Nanobody variants against an IS200-like transposase domain protein

The target is a bacterial Transposase IS200-like domain-containing protein.

Target sequence: MHYHLVGACFEHEPVIGQSPERIAAFTSILLNHLVEHGGTSPPAAWCVLPNHYHLLIRTGAIKALTRHLGLLHGRLSREWNLEDDQAGRKVWHRVSDRGNRSGDHYWVTMNYIHHNPVHHGYVDSWTDWPFTSAHGFLEEVGRERAARIWREFPVKNYGKGWDDQ

Starting nanobody, numbered sequentially along the chain and not by an antibody scheme: EVQLLESGGGEVQPGGSLRLSCAASGFTVRWRAMSWYRQAPGKQREWVSTIDYEGIIEYAESVKGRFTISRDNAKNTLYLQMSSLRAEDTAVYYCARARGLYAPRDEDYYSVWGQGTLVTVKP

A model of the two together, with the target as the first chain:
Amino acid sequence: MHYHLVGACFEHEPVIGQSPERIAAFTSILLNHLVEHGGTSPPAAWCVLPNHYHLLIRTGAIKALTRHLGLLHGRLSREWNLEDDQAGRKVWHRVSDRGNRSGDHYWVTMNYIHHNPVHHGYVDSWTDWPFTSAHGFLEEVGRERAARIWREFPVKNYGKGWDDQ
Amino acid sequence: EVQLLESGGGEVQPGGSLRLSCAASGFTVRWRAMSWYRQAPGKQREWVSTIDYEGIIEYAESVKGRFTISRDNAKNTLYLQMSSLRAEDTAVYYCARARGLYAPRDEDYYSVWGQGTLVTVKP
């Protein structure tokens, strides 16, 4: 099953985005961590923002994956708190997850993740954000198919009616 | 709504100093390329300075060494410190937000503009 995972900084503080160097390093650390603990498939989509990140990932062991992400969060909290001279700061919320129950949920979630930097106002176009799987997605499917997927699975539909089924 | 609001303009003697402010709302200046432009009466709007998300700064040759762009991320505000002001610096100064994290000098890369603040350098 595919899951939408969200790792969020406590109280929306942009601790990941403290500097351009930190967000770039965190992106590498996160993706490498998922190679080690994310099962047999790379994430289908991902996006790292200054105060949270999104993953669309296929796994049969969602609780184990979220536990491993929690361990990563704990390690980074210690390192970043030392770097920022913020001993005792709470950096992360608990990881949240939502299973995709249909192909429509999958494509809406992918569009939602790739559009998230625009949604949060960091950039005007999702291709202007560097910390995202969007560039690889576009390269793989091409602009025409990406535009069709965008129109067929609008991000406004994210979460709508999903709990009623 | 996304808005930019310039302030700090006014009249000043030649050789004087002013600090312009651009208060941003609806987005975070930290993660955008931000610029100052200016437009003298009867002239085209010209680029003055840019700061990008990495903190890389560029200046127009006509202002280099006299103007300093900066930002205060806690106040979500862009600044232009102007010193050694000259008559040719008289213009309406505009704050502009780029579409992304980097921007060329071309105005087409700027999606949001303030209303401007007038700087007049007296004879």

All structures and binding outcomes here are predictions, with no experimental measurement behind them.

The first step puts methionine in place of Trp31, in the binder's CDR1 loop. This variant is predicted to bind far less strongly. The tryptophan lies against the target's Gly17, Pro50, Tyr122 and Trp129, whereas with methionine the binder cannot be placed reliably. A thin, flexible chain probably cannot span these residues as a broad ring does. The starting sequence remains the working design.

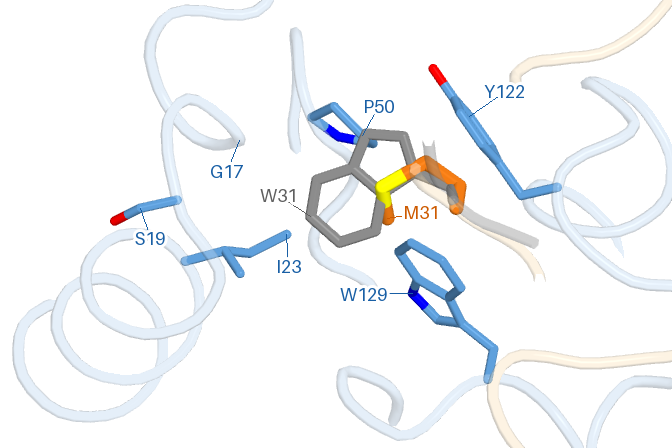
Methionine (orange) in place of binder Trp31 (gray), with target residues in blue, including Gly17, Pro50, Tyr122 and Trp129. The close-ups each come from a single predicted structure, whose polar contacts are dashed; some don't hold up in repeat predictions, and the text doesn't count them.

If valine is put in place of Leu101, in CDR3, binding is expected to go up. Both side chains rest against the target's Trp129 and Pro130, but with valine the binder's Tyr53, in CDR2, also reaches the target's Phe131. The shorter side chain may let the surfaces settle closer while keeping the nonpolar contact. Val101 enters the working design.

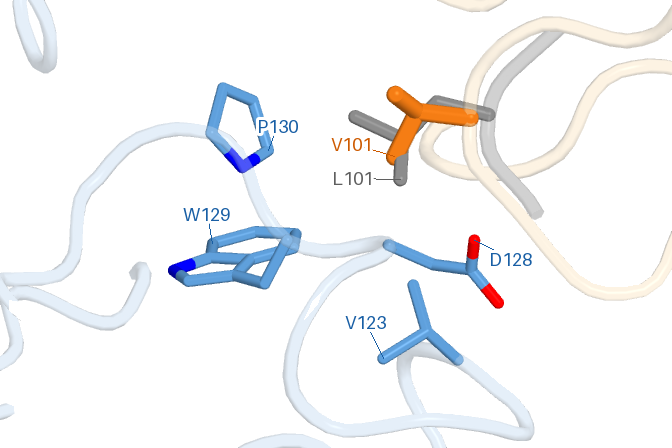
Valine in place of binder Leu101, beside target Val123, Asp128, Trp129 and Pro130.

With glycine in place of Ala33, in CDR1, the predicted affinity is higher. Neither residue makes a lasting contact with the target, so the contacts do not explain the gain. Glycine may give the neighboring Trp31 and Arg32 of the binder more freedom to settle, but that is conjecture. Gly33 is carried forward with Val101.

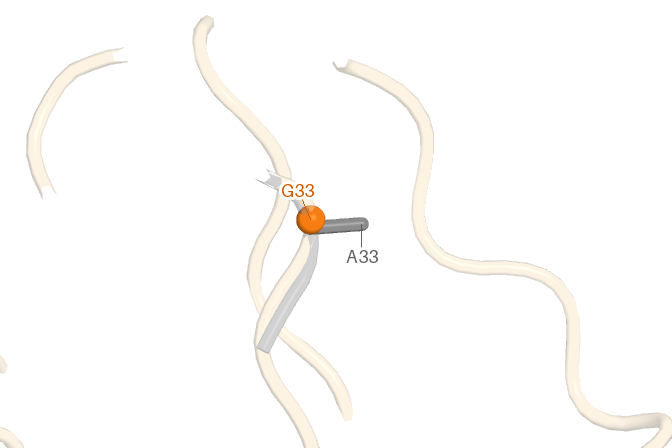
Glycine in place of binder Ala33, with no target residue near enough to draw.

The next replacement is tyrosine in place of Arg32, in CDR1, and the modelled hold on the target is far looser. The arginine hydrogen-bonds to the backbone of the target's Gly121 and Tyr122, lies along Val123 and forms a salt bridge with Asp124. The tyrosine variant has no dependable binding arrangement, plausibly because one uncharged hydroxyl cannot stand in for a charged group with several donors. Arg32 stays.

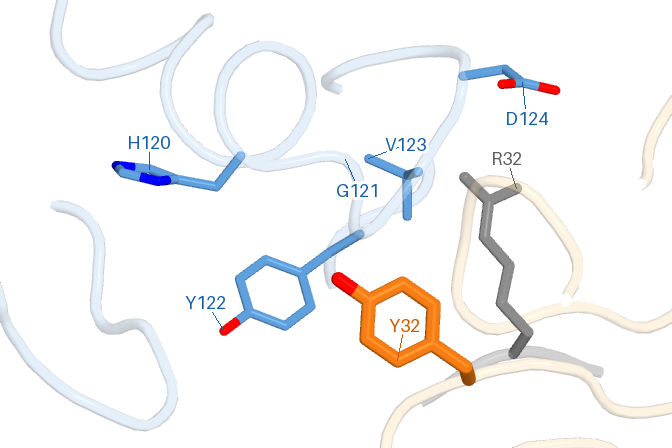
Tyrosine in place of binder Arg32, beside the target stretch from His120 to Asp124.

The variant with methionine in place of Arg32 is predicted to bind far less strongly, and its position on the target is uncertain. Methionine could mimic the hydrocarbon stem of arginine against the target's Val123, but offers neither donors for the backbone nor a charge for Asp124. Length and flexibility alone appear insufficient, and the replacement is dropped.

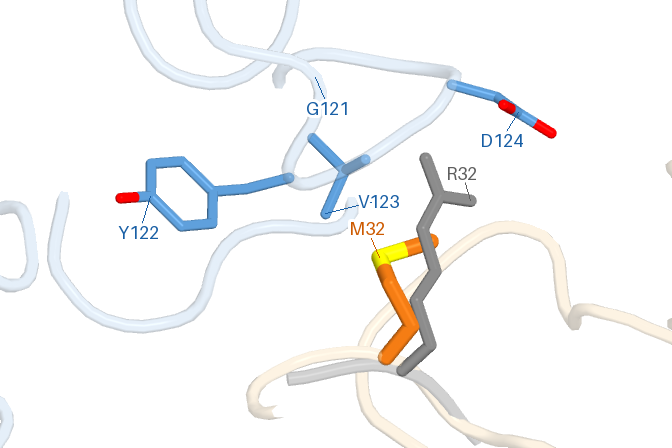
Methionine in place of binder Arg32, with target Gly121, Tyr122, Val123 and Asp124.

If leucine is put in place of Arg30, in CDR1, computed binding stays about flat. Each side chain leans on the target's Pro20, a helix residue. This arginine seems to offer mainly a carbon surface, which leucine also supplies, so its charge matters little. The working design keeps Arg30.

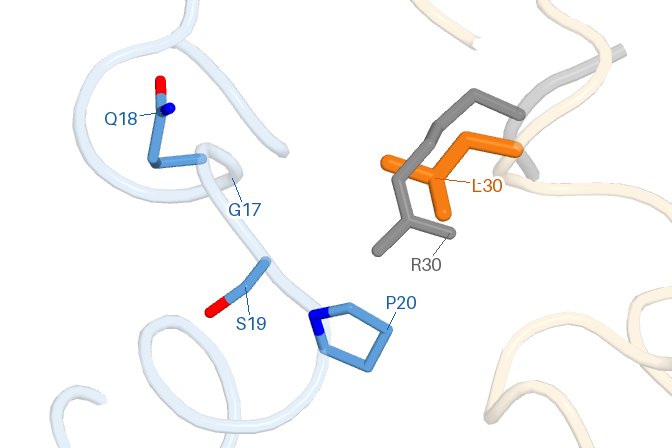
Leucine in place of binder Arg30, near target Gly17, Gln18, Ser19 and Pro20.

With aspartate in place of Thr28, in CDR1, the predicted affinity is about the same. Neither residue engages the target steadily. The binder's Arg30 loses its contact with the target's Pro20 at no evident cost, which suggests that this contact is a minor one. Thr28 is retained.

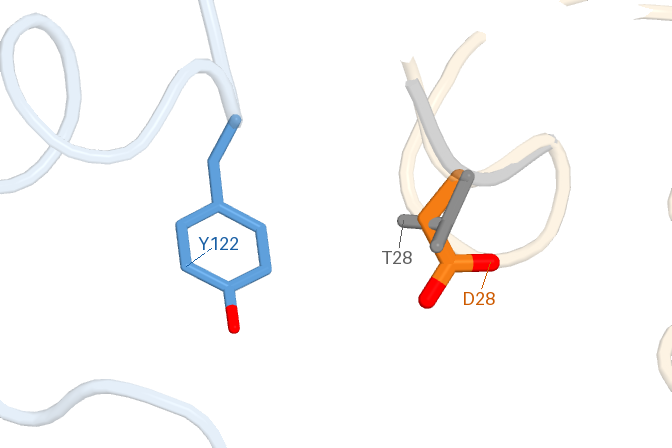
Aspartate in place of binder Thr28, shown with target Tyr122.

Serine in place of Arg32 makes the modelled hold far looser. The serine only grazes the target's Tyr122, and the backbone hydrogen bonds, the contact with Val123 and the salt bridge to Asp124 are all gone. Although serine can donate a hydrogen bond, it is apparently too short to deliver one to this target loop. The working design is unchanged.

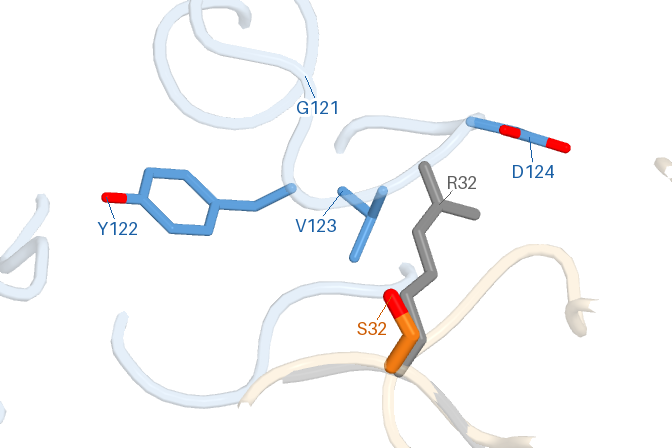
Serine in place of binder Arg32, beside target Gly121 through Asp124.

The variant with lysine in place of Gly100, in CDR3, is expected to bind far less strongly. The glycine just brushes the target's Val123 and Asp128. Lysine lies against Asp128 without forming a salt bridge, and the binder's Arg99 loses its own bridge to that residue. A positive charge beside an aspartate looks attractive, but here the added side chain may crowd the loop or disturb a backbone shape that glycine permits. Gly100 stays.

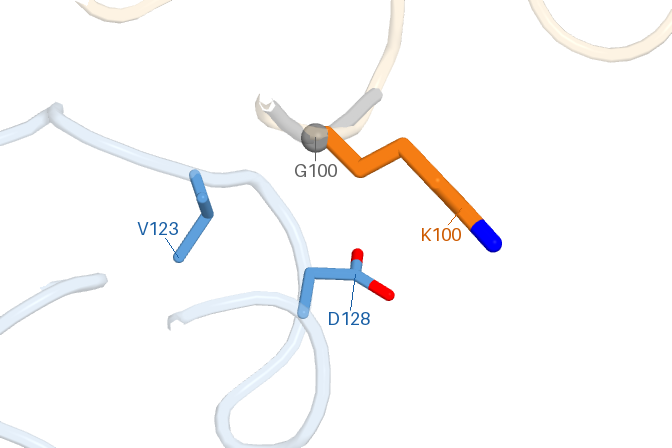
Lysine in place of binder Gly100, with target Val123 and Asp128.

If lysine is put in place of Trp31, predicted binding goes down sharply. In the working design the tryptophan touches the target's Pro20 and Ile23 as well as Gly17, Pro50, Tyr122 and Trp129. The lysine variant yields no trustworthy complex. It gives up the ring and would bring a charge into largely nonpolar surroundings, and both are probably costly. It is set aside.

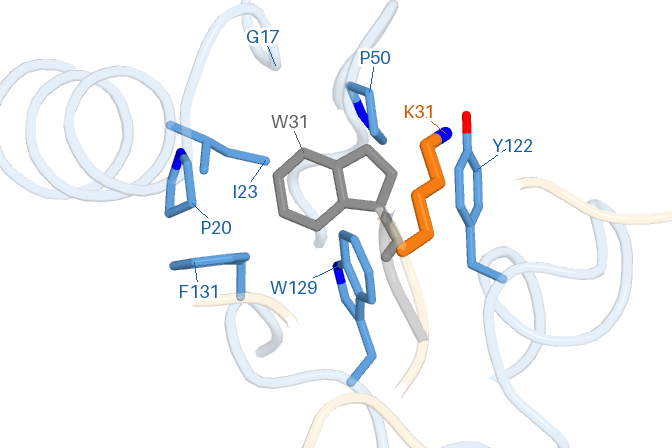
Lysine in place of binder Trp31, laid onto the earlier design's pose, among target residues including Pro20, Ile23, Pro50, Tyr122 and Trp129.

With asparagine in place of Arg99, in CDR3, the computed affinity is about the same. Asparagine keeps the backbone-to-backbone hydrogen bond and the close contact with the target's Asp124, but no longer touches or forms a salt bridge with Asp128. Meanwhile the binder's Arg30 trades its contact with the target's Pro20 for a hydrogen bond to the backbone of Gln18. The Asp128 bridge thus seems dispensable, and its loss is unlikely to be the whole explanation for the result with lysine at binder position 100. Arg99 is kept.

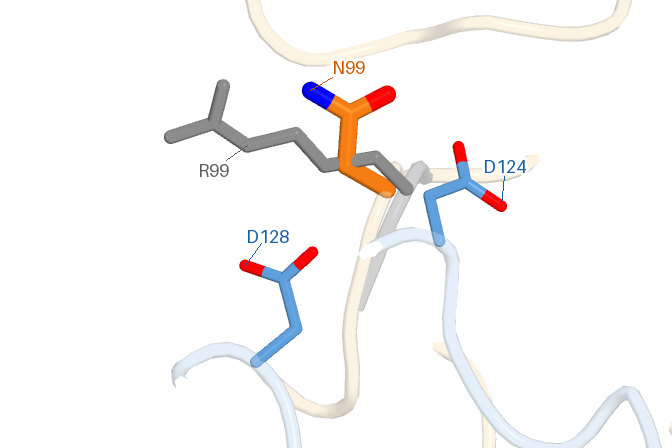
Asparagine in place of binder Arg99, with target Asp124 and Asp128.

The next replacement is valine in place of Trp31, and the predicted hold is far looser. Where tryptophan reaches from the target's Pro20 and Ile23 across to Tyr122 and Trp129, valine leaves the binder without a well-defined placement. Together with the methionine result, this suggests that the site needs a large, flat side chain and not merely a hydrophobic one. Trp31 remains.

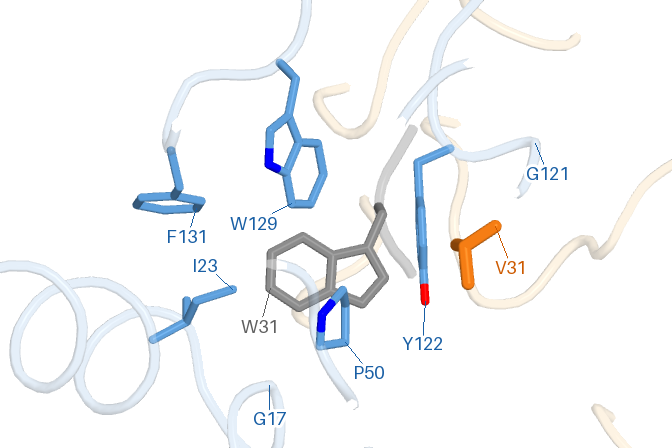
Valine in place of binder Trp31, among target residues including Gly17, Ile23, Pro50, Tyr122 and Trp129.

The variant with lysine in place of Arg30 is predicted to bind about as strongly as the working design. Contact with the target's Pro20 gives way to hydrogen bonds with the backbone of Gly17 and Gln18. Since arginine, leucine and lysine fare alike, the position appears tolerant, perhaps because the new bonds do little more than replace bonds to water. The replacement is not adopted.

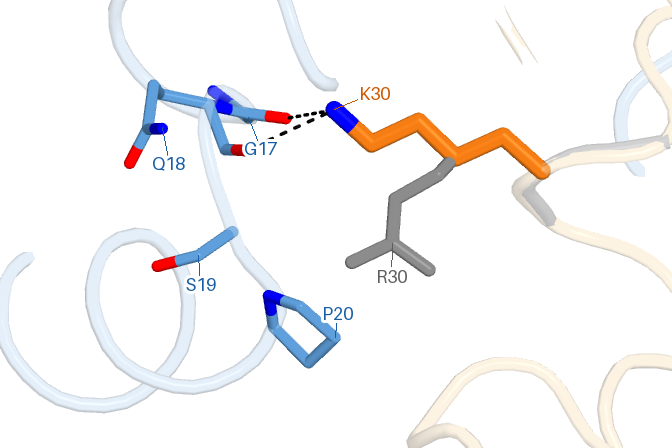
Lysine in place of binder Arg30, near target Gly17 through Pro20.

If leucine is put in place of Tyr102, in CDR3, binding is expected to stay roughly flat. The tyrosine only skims the target's Pro130, and leucine makes no persistent contact. The aromatic ring seems to add little at this edge of the interface. The working design does not change.

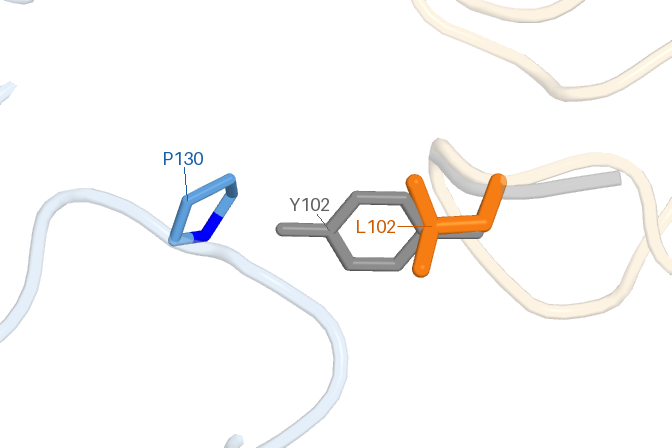
Leucine in place of binder Tyr102, shown with target Pro130.

With arginine in place of Tyr102, the predicted affinity is higher. The glancing contact with the target's Pro130 disappears and arginine finds no steady partner, so direct contacts do not account for the gain. Because leucine also removes the ring without benefit, something particular to arginine may be responsible, such as its ease in water or a longer-range attraction to the target's Asp124 and Asp128. Arg102 joins the working design.

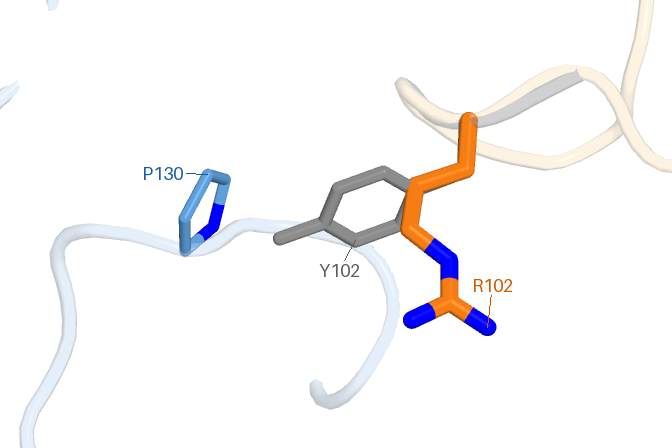
Arginine in place of binder Tyr102, shown with target Pro130.

Valine in place of Arg32 makes the computed hold far looser, and no reliable complex emerges. A short, nonpolar side chain can reproduce neither arginine's hydrogen bonds to the target's Gly121 and Tyr122 nor its salt bridge to Asp124. With tyrosine, methionine and serine also faring badly, the position appears to need reach, donors and positive charge together. Arg32 is retained.

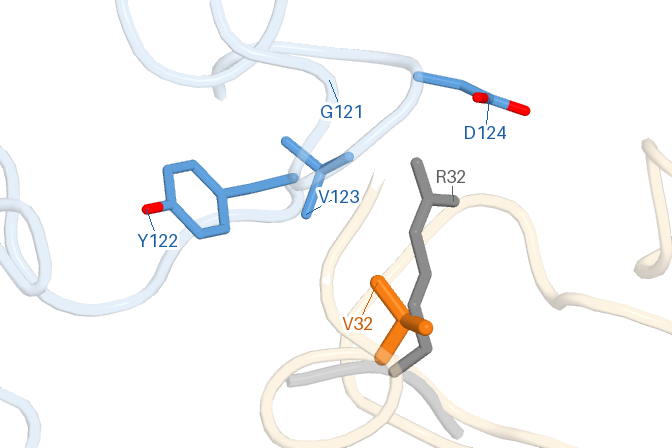
Valine in place of binder Arg32, with target Gly121, Tyr122, Val123 and Asp124.

The variant with methionine in place of Val101 is predicted to bind far less strongly. Methionine still meets the target's Trp129 and Pro130 and adds Val123, while the binder's Arg32 gains side-on contact with the target's Tyr122. However, the binder's Tyr53 loses the target's Pro130 and Phe131. The longer side chain may prop this part of the interface apart, which would fit the order of valine ahead of leucine and methionine. Extra contacts at one position need not improve the whole fit, and Val101 stays.

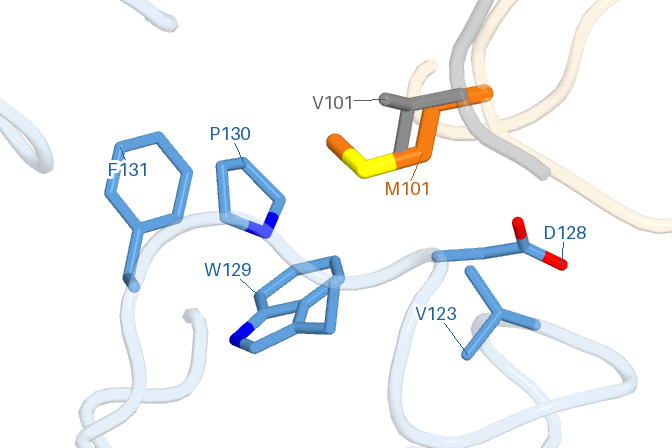
Methionine in place of binder Val101, with target Val123, Asp128, Trp129, Pro130 and Phe131.

The best design of the series has glycine in place of Ala33, valine in place of Leu101 and arginine in place of Tyr102. It is predicted to bind far better than the starting nanobody, and its interface is modelled with confidence.

Final sequence: EVQLLESGGGEVQPGGSLRLSCAASGFTVRWRGMSWYRQAPGKQREWVSTIDYEGIIEYAESVKGRFTISRDNAKNTLYLQMSSLRAEDTAVYYCARARGVRAPRDEDYYSVWGQGTLVTVKP

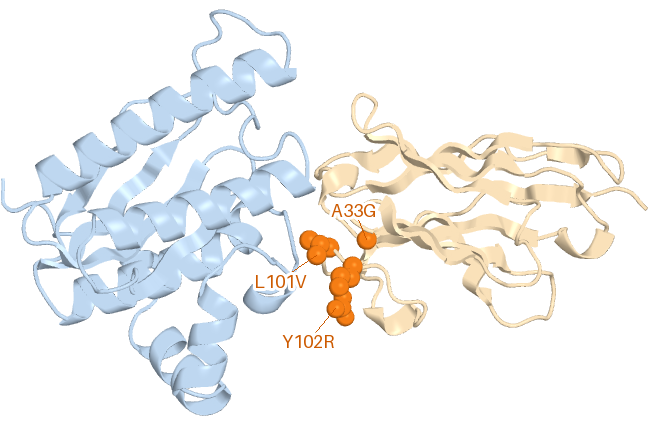
The whole final complex, with the target in pale blue, the binder in pale orange and the side chains that differ from the start as orange spheres.

The predictions favor a binder anchored by two adjacent CDR1 residues. Position 31 calls for the broad ring of tryptophan, covering the patch formed by the target's Gly17, Pro20, Ile23, Pro50, Tyr122 and Trp129. Position 32 calls for arginine, which engages both the backbone and the charge of the target loop from Gly121 to Asp124. That aspartate also takes a salt bridge from the binder's Arg97, a hydrogen bond from Ser111 and a backbone hydrogen bond from Arg99, although no step tests Arg97 or Ser111.

Around these anchors, the predictions favor small residues in the binder: glycine at 33 and 100, and a compact valine at 101 against the target's Trp129 and Pro130, with the binder's Tyr53 reaching the target's Pro20, Pro130 and Phe131. Arginine is preferred at binder position 102 despite having no steady contact, while positions 28, 30 and 99 tolerate the replacements tried. The changes to avoid are a smaller or charged side chain at 31, the loss of arginine at 32, and a long side chain such as lysine at 100 or methionine at 101.